Student: What is the target, and where is its site?

Tutor: It is a carboxymuconolactone decarboxylase-like domain-containing protein from Chloroflexota. The site is mostly helical and rich in acidic residues, with some hydrophobic and basic ones among them.

Student: Here is the target sequence: MPSQFDKGLEMRKSVLGEEYVEESFARATDFDRPFQEFITENAWGGVWTRGPLDKKTKSLITLSVLVALRAEGEIGLHTRGAINNGVTPDEIVSLLIHASAYAGVPAAVSSIKIVKKTLQDMGELPS

The starting binder is this nanobody: QVQLQESGGGSVQAGGSLTLSCAASGYTSSRYFMGWFRQAPGKENEGVAAIGSSGIIITYADSVKGRFTISRDNAKDTVYLRMNSLKPEDTAIYYCASARFPFSKENYVDYWGQGTQVTVSS

Co-folded model of the target and the binder:
Amino acid sequence: MPSQFDKGLEMRKSVLGEEYVEESFARATDFDRPFQEFITENAWGGVWTRGPLDKKTKSLITLSVLVALRAEGEIGLHTRGAINNGVTPDEIVSLLIHASAYAGVPAAVSSIKIVKKTLQDMGELPS
Amino acid sequence: QVQLQESGGGSVQAGGSLTLSCAASGYTSSRYFMGWFRQAPGKENEGVAAIGSSGIIITYADSVKGRFTISRDNAKDTVYLRMNSLKPEDTAIYYCASARFPFSKENYVDYWGQGTQVTVSS
């Protein structure tokens, strides 16, 4: 029977990409292995698996929170994850316009640069 | 119940080749790292090779680089170790292993096979 960790690993890889997640696990040492196990089991296995919101909606929520927190190191990754979950580039632009009203225009301006670059690298926008 | 079943071990002359196989059952093997350890007489377990579920993240022990190739077929839940240019020091019991994380030491392994003997004669 698959454990909550195993369900979380499947979810995490399906959203963020199999290679990316394996690279993250490959970089883990005894210091941060418990953290990787915890977020895989609990965030991915316990939160991302819950309804009624689907993965697409959860990706929009996640990306919006990252914009508001100015967590720029995570925005590219979750832009890729959003595309994997069926979010369109136009929906991400709409998200950033909306977020500018609540998290501030500077946060949205910084975020759209990262989003645009990520989408271009994926071939989702013309260069 | 997770089970790992090795096959393909045996005896070969130095310079020869062998291919080991390990079939997995009873878990989501397509998502775990899989690979091989070996234990020679009087020596500690040594991680030989590991491969991630993507087939892209691959590690080898320095002692086998260029001679051994690991691959996997997720449709068959099977991992392979092709061993070329075998040397007498490659003589060992080879164990299939599966883990959540890539492994270089046995204490990170989640599941073990029963082992298969490889003997390389001078």

How are designs judged?

Tutor: Structures and binding outcomes alike are computed, not measured. Each design is made from and compared with the parent, the best so far. Numbering is sequential along each chain, with no antibody scheme.

Student: What do p.Phe33His, p.Phe101Asp and p.Pro102Leu do to the nanobody?

Tutor: Together they are predicted to be very harmful. In the parent, Phe33 rests on target Glu22, Pro102 on target Ala26, and CDR3's Phe101 on target Phe25, Ala28, Arg33, Gln36 and Glu37. The variant has no reliable placement. Aspartate may suit that partly hydrophobic patch poorly, but no mutation is isolated.

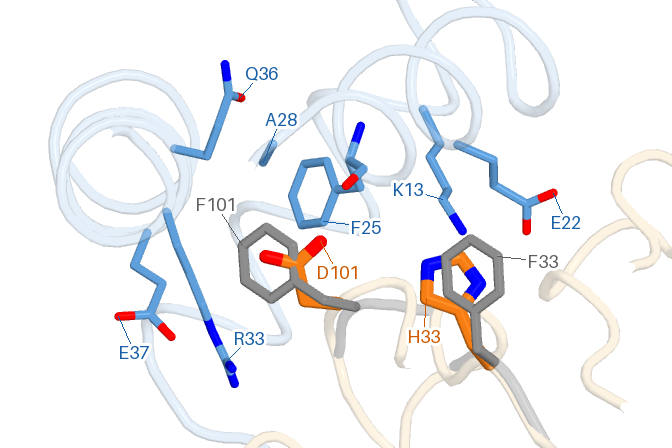
Mutations p.Phe101Asp and p.Phe33His are overlaid on the parent's pose, old side chains gray and new orange, with target residues including Glu22, Phe25 and Arg33 blue. Only one of the repeated predictions is pictured each time, with dashes for its possible hydrogen bonds; some don't hold up in repeat predictions, and the text doesn't count them.

Student: What about p.Ser53Asn in CDR2?

Tutor: It is predicted to be strongly deleterious. Binder Ser53 hydrogen-bonds to target Lys13, Glu18 and Glu22, whereas asparagine gives no trustworthy complex. The larger amide may not fit that network in this parent.

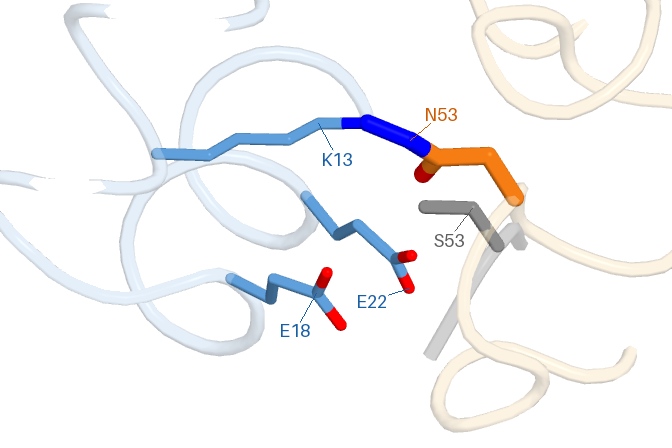
Mutation p.Ser53Asn is shown with target Lys13, Glu18 and Glu22.

Student: And p.Ser53Lys, p.Ile57Leu and p.Phe101Asn?

Tutor: That design is far inferior by the score, and its docking is uncertain. It alters the binder's Ser53 network and Phe101 packing at once, along with Ile57, which only grazes target Glu22, Glu23 and Ala26, so blame cannot be assigned.

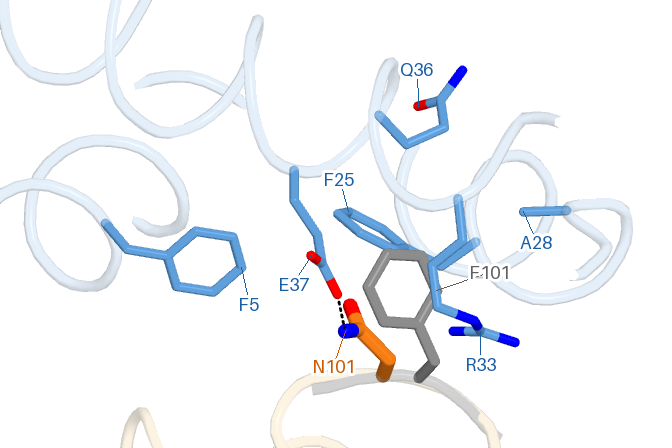
Mutation p.Phe101Asn appears with target Phe25, Arg33 and Glu37.

Student: How do p.Arg31Tyr, p.Phe33Ile and p.Tyr108Asp fare?

Tutor: The design is predicted to bind much more weakly, with no dependable pose. The parent's Arg31 forms salt bridges with target Glu10 and Glu18, and its Tyr108 contacts target Asp30 and Arg33. Removing a positive charge and adding a negative one plausibly hurts on this acidic surface, though losing binder Phe33 may matter too.

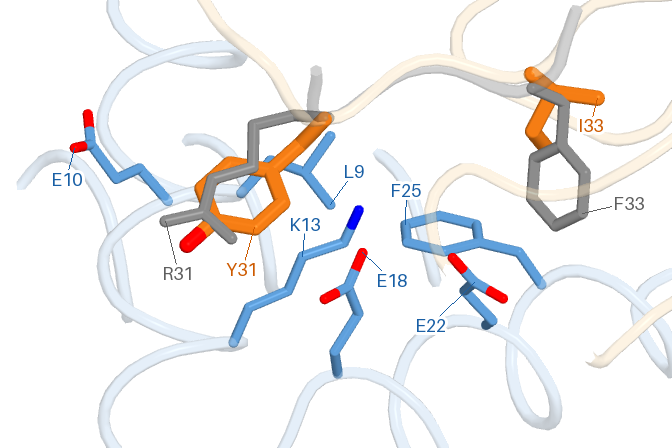
Mutations p.Arg31Tyr and p.Phe33Ile are drawn with target Glu10, Glu18 and Glu22.

Student: What does p.Arg100Ser do?

Tutor: It is predicted to be very harmful. Binder Arg100 lies against target Phe5, and with serine the binder cannot be placed confidently. The missing reach or charge could be responsible.

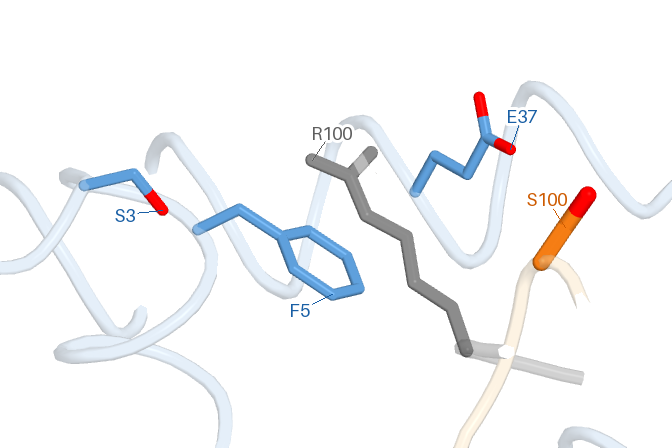
Target Ser3, Phe5 and Glu37 accompany p.Arg100Ser.

Student: And p.Ile57Val?

Tutor: This design is predicted to bind much more tightly and becomes the parent. Where isoleucine only skims the surface, valine packs against target Glu22 and Glu23. Being one carbon smaller may let CDR2 settle closer, though the contact change is modest for so large a gain.

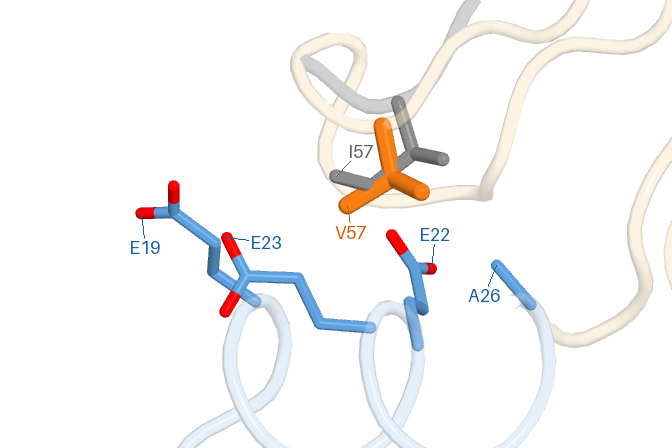
Mutation p.Ile57Val is shown with target Glu22, Glu23 and Ala26.

Student: What about p.Phe101Asn alone?

Tutor: It is predicted to be strongly deleterious. The ring's broad packing around target Phe25 and Arg33 gives way to an uncertain complex. A small polar amide probably cannot cover that patch.

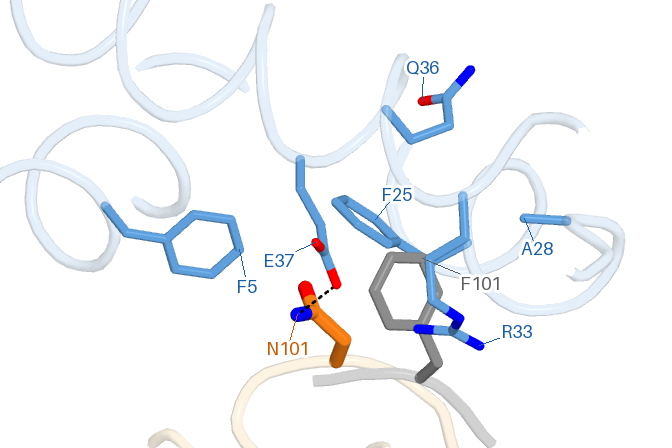
Mutation p.Phe101Asn appears with target Phe25, Ala28 and Arg33.

Student: And p.Phe101Met?

Tutor: It is far inferior by the score, with no convincing pose. Methionine is hydrophobic but flexible, which suggests the patch needs the ring's flat shape as well.

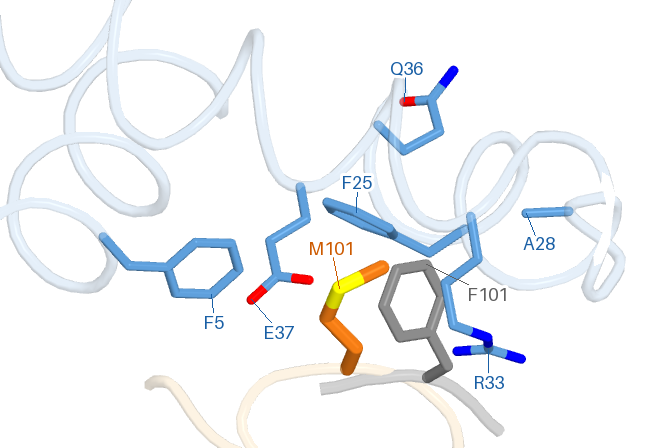
Target Phe25, Arg33 and Gln36 accompany p.Phe101Met.

Student: How does p.Val57Tyr fare?

Tutor: It is predicted to be very harmful. Valine's fit against target Glu22 and Glu23 is replaced by no reliable arrangement, perhaps because tyrosine is too bulky.

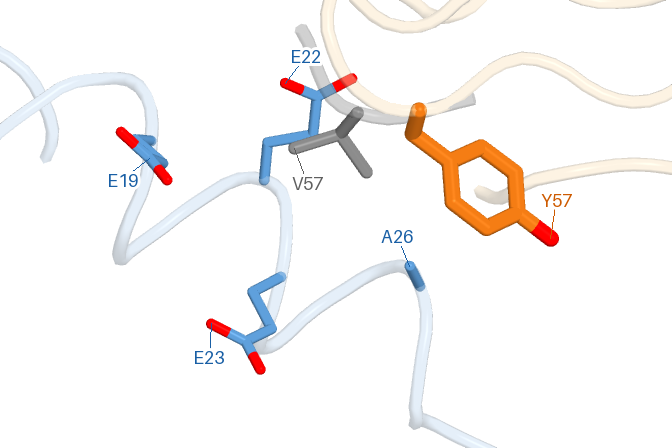
Mutation p.Val57Tyr is drawn with target Glu22, Glu23 and Ala26.

Student: What about p.Arg31Lys, p.Ser53Asn and p.Ile56Val?

Tutor: The design is predicted to bind much more weakly. This parent's Arg31 has a backbone hydrogen bond with target Lys13, while Lys31 makes no lasting contact. Binder Asn53 keeps bonds to target Glu18 and, by a backbone link, Glu22, but loses Lys13. Binder Val56 and Val57 gain backbone bonds to target Glu22, apparently without making up the loss.

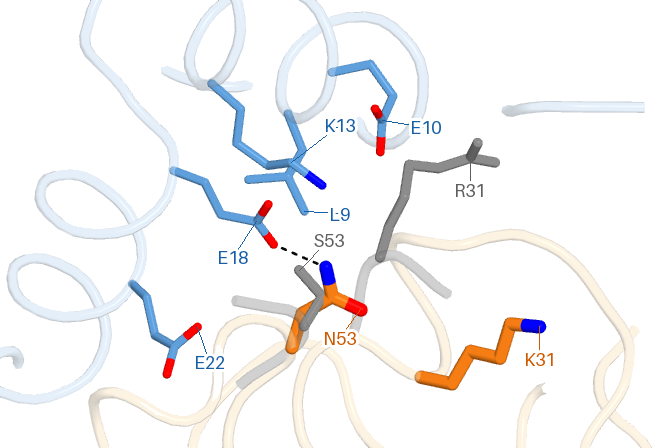
Mutations p.Ser53Asn and p.Arg31Lys appear with target Lys13, Glu18 and Glu22.

Student: And p.Arg31Lys, p.Tyr32Lys and p.Ser53Asn?

Tutor: This combination is predicted to be beneficial, and all three join Val57 in the parent. In CDR1, Tyr32's hydrogen bond to target Asp6 and packing on target Leu9 give way to a salt bridge from Lys32 to that aspartate. Binder Lys31 keeps the backbone bond to target Lys13, and Asn53 bonds to target Glu18 and Glu22. Elsewhere, binder Pro102 gains a backbone bond to target Arg33 and Tyr108 meets target Glu37, while Tyr27 leaves target Asp6. The new charge pair may explain the gain, but Lys32 is not tested alone.

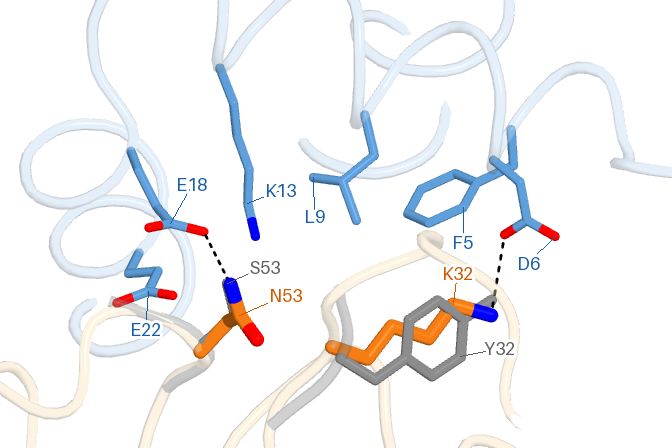
Mutations p.Ser53Asn and p.Tyr32Lys are shown with target Asp6, Glu18 and Glu22.

Student: What does p.Arg100Gly do?

Tutor: It is predicted to be strongly deleterious. Binder Arg100 now pairs with target Glu37 besides touching target Phe5. Glycine leaves the pose uncertain, presumably because it has no side chain for either role.

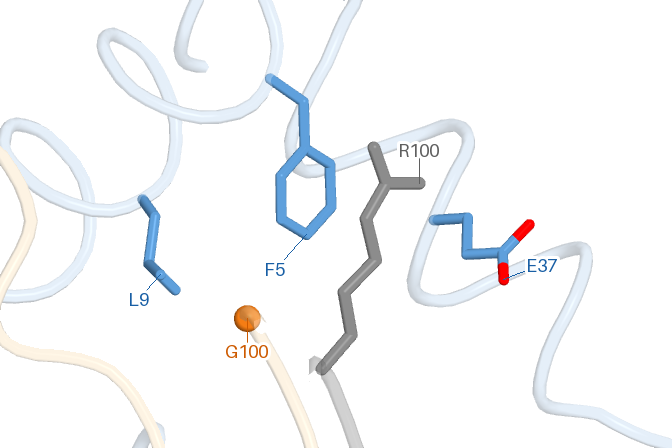
Target Phe5, Leu9 and Glu37 accompany p.Arg100Gly.

Student: And p.Phe101Leu?

Tutor: By the score it is far inferior, and no credible complex emerges. Like methionine, leucine seems unable to match the ring's spread between target Phe25 and Glu37.

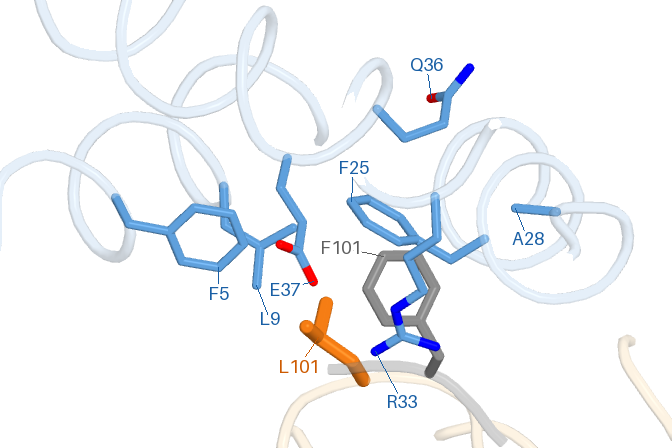
Mutation p.Phe101Leu is drawn with target Phe25, Arg33 and Glu37.

Student: How about p.Ser29Gly, p.Ser54Leu and p.Ile56Ser?

Tutor: The design is predicted to bind more weakly. Binder Leu54 packs against target Glu18 and Glu19 but lacks serine's hydrogen bonds to target Glu22. Binder Ser56 loses isoleucine's contact with target Glu19, and position 29 has no stable contact either way. The losses probably outweigh new packing by binder Ser30 and Phe33.

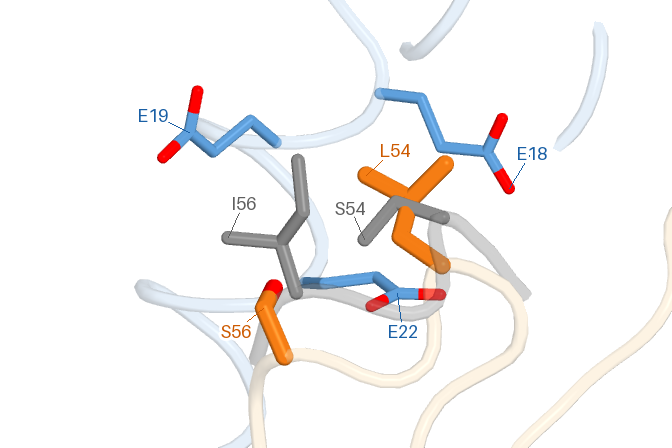
Mutations p.Ser54Leu and p.Ile56Ser appear with target Glu18, Glu19 and Glu22.

Student: And p.Ser30Thr, p.Ser54Arg and p.Phe101Met?

Tutor: Together they are predicted to be very harmful, leaving placement unreliable. The parent's Ser30 only brushes the target, while its Ser54 bonds to target Glu22. Met101 could suffice to explain this, given its earlier result alone.

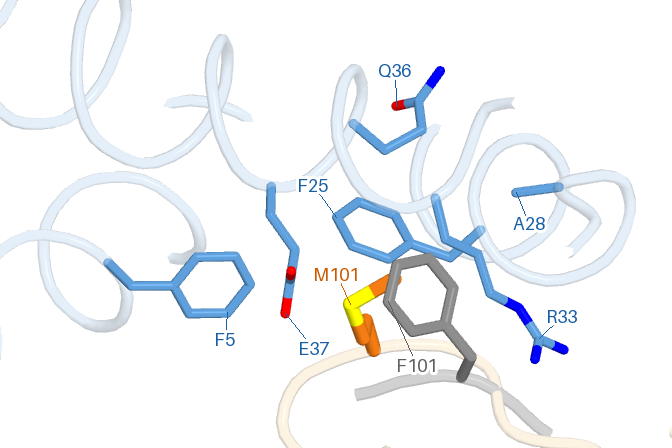
Mutation p.Phe101Met is overlaid on the parent's pose with target Phe25, Arg33 and Glu37.

Student: What about p.Val57Pro?

Tutor: It is far inferior by the score. Proline keeps the contact with target Glu22 and trades target Glu23 for Ala26, while binder Phe33 gains target Phe25. These contacts hardly explain the drop; proline may strain the backbone.

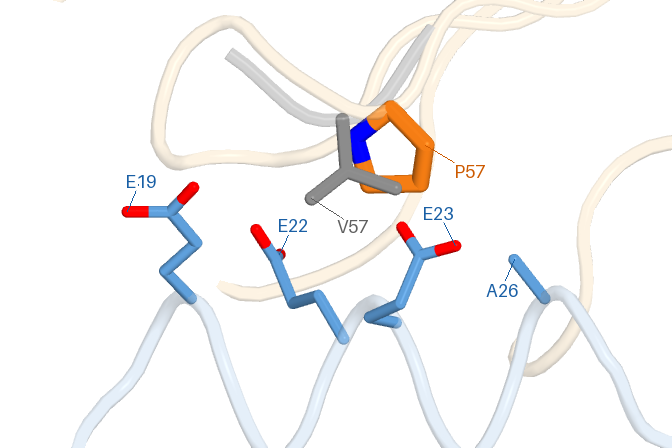
Mutation p.Val57Pro is shown with target Glu22, Glu23 and Ala26.

Student: And p.Pro102Phe?

Tutor: That design is predicted to bind much more weakly. Binder Pro102 sits on target Ala26 and has a backbone bond to target Arg33, whereas phenylalanine yields no dependable pose. It may crowd the site or loosen CDR3.

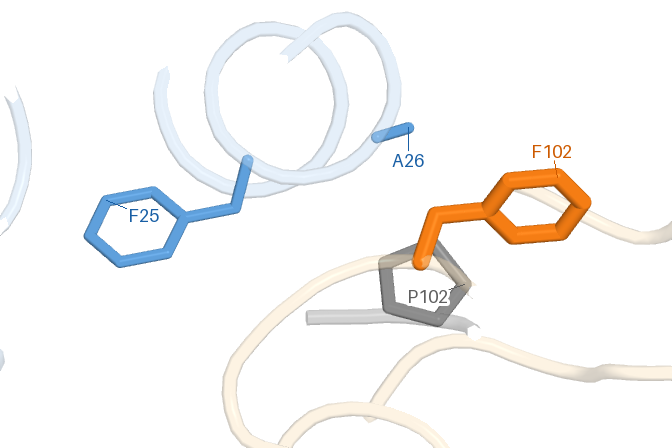
Target Phe25 and Ala26 accompany p.Pro102Phe.

Student: Which design is best overall?

Tutor: The one carrying p.Arg31Lys, p.Tyr32Lys, p.Ser53Asn and p.Ile57Val. It is far superior to the start by the score, and its predicted interface is moderately confident. Its sequence is: QVQLQESGGGSVQAGGSLTLSCAASGYTSSKKFMGWFRQAPGKENEGVAAIGNSGIVITYADSVKGRFTISRDNAKDTVYLRMNSLKPEDTAIYYCASARFPFSKENYVDYWGQGTQVTVSS

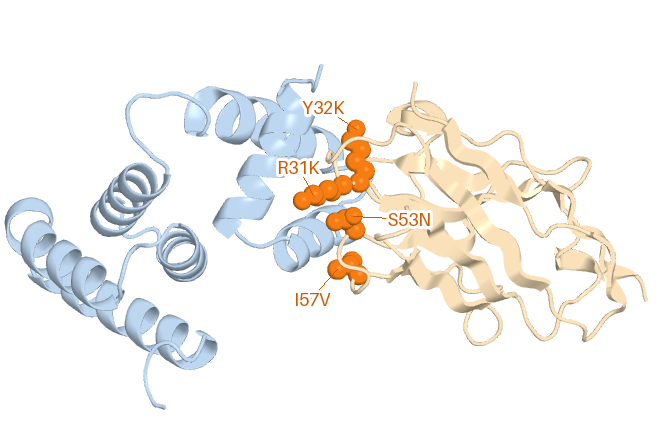
The whole final complex shows the target pale blue, the binder pale orange and side chains differing from the start as orange spheres.

Student: What does this target want from a binder?

Tutor: In CDR3, the predictions favor aromatic Phe101 on the patch around target Phe25, long, positive Arg100 by target Phe5 and Glu37, and compact Pro102. In CDR2, they favor small, branched Val57, hydrophobic Ile56, and small hydrogen-bonding residues at 53 and 54 facing target Glu18 and Glu22. In CDR1, they favor Lys32 opposite target Asp6 as a package with binder Lys31 and Asn53, since Asn53 fares poorly in its other settings. They disfavor replacing the ring at binder position 101 with aliphatic or polar side chains, shortening 100, enlarging 102, and putting tyrosine or proline at 57.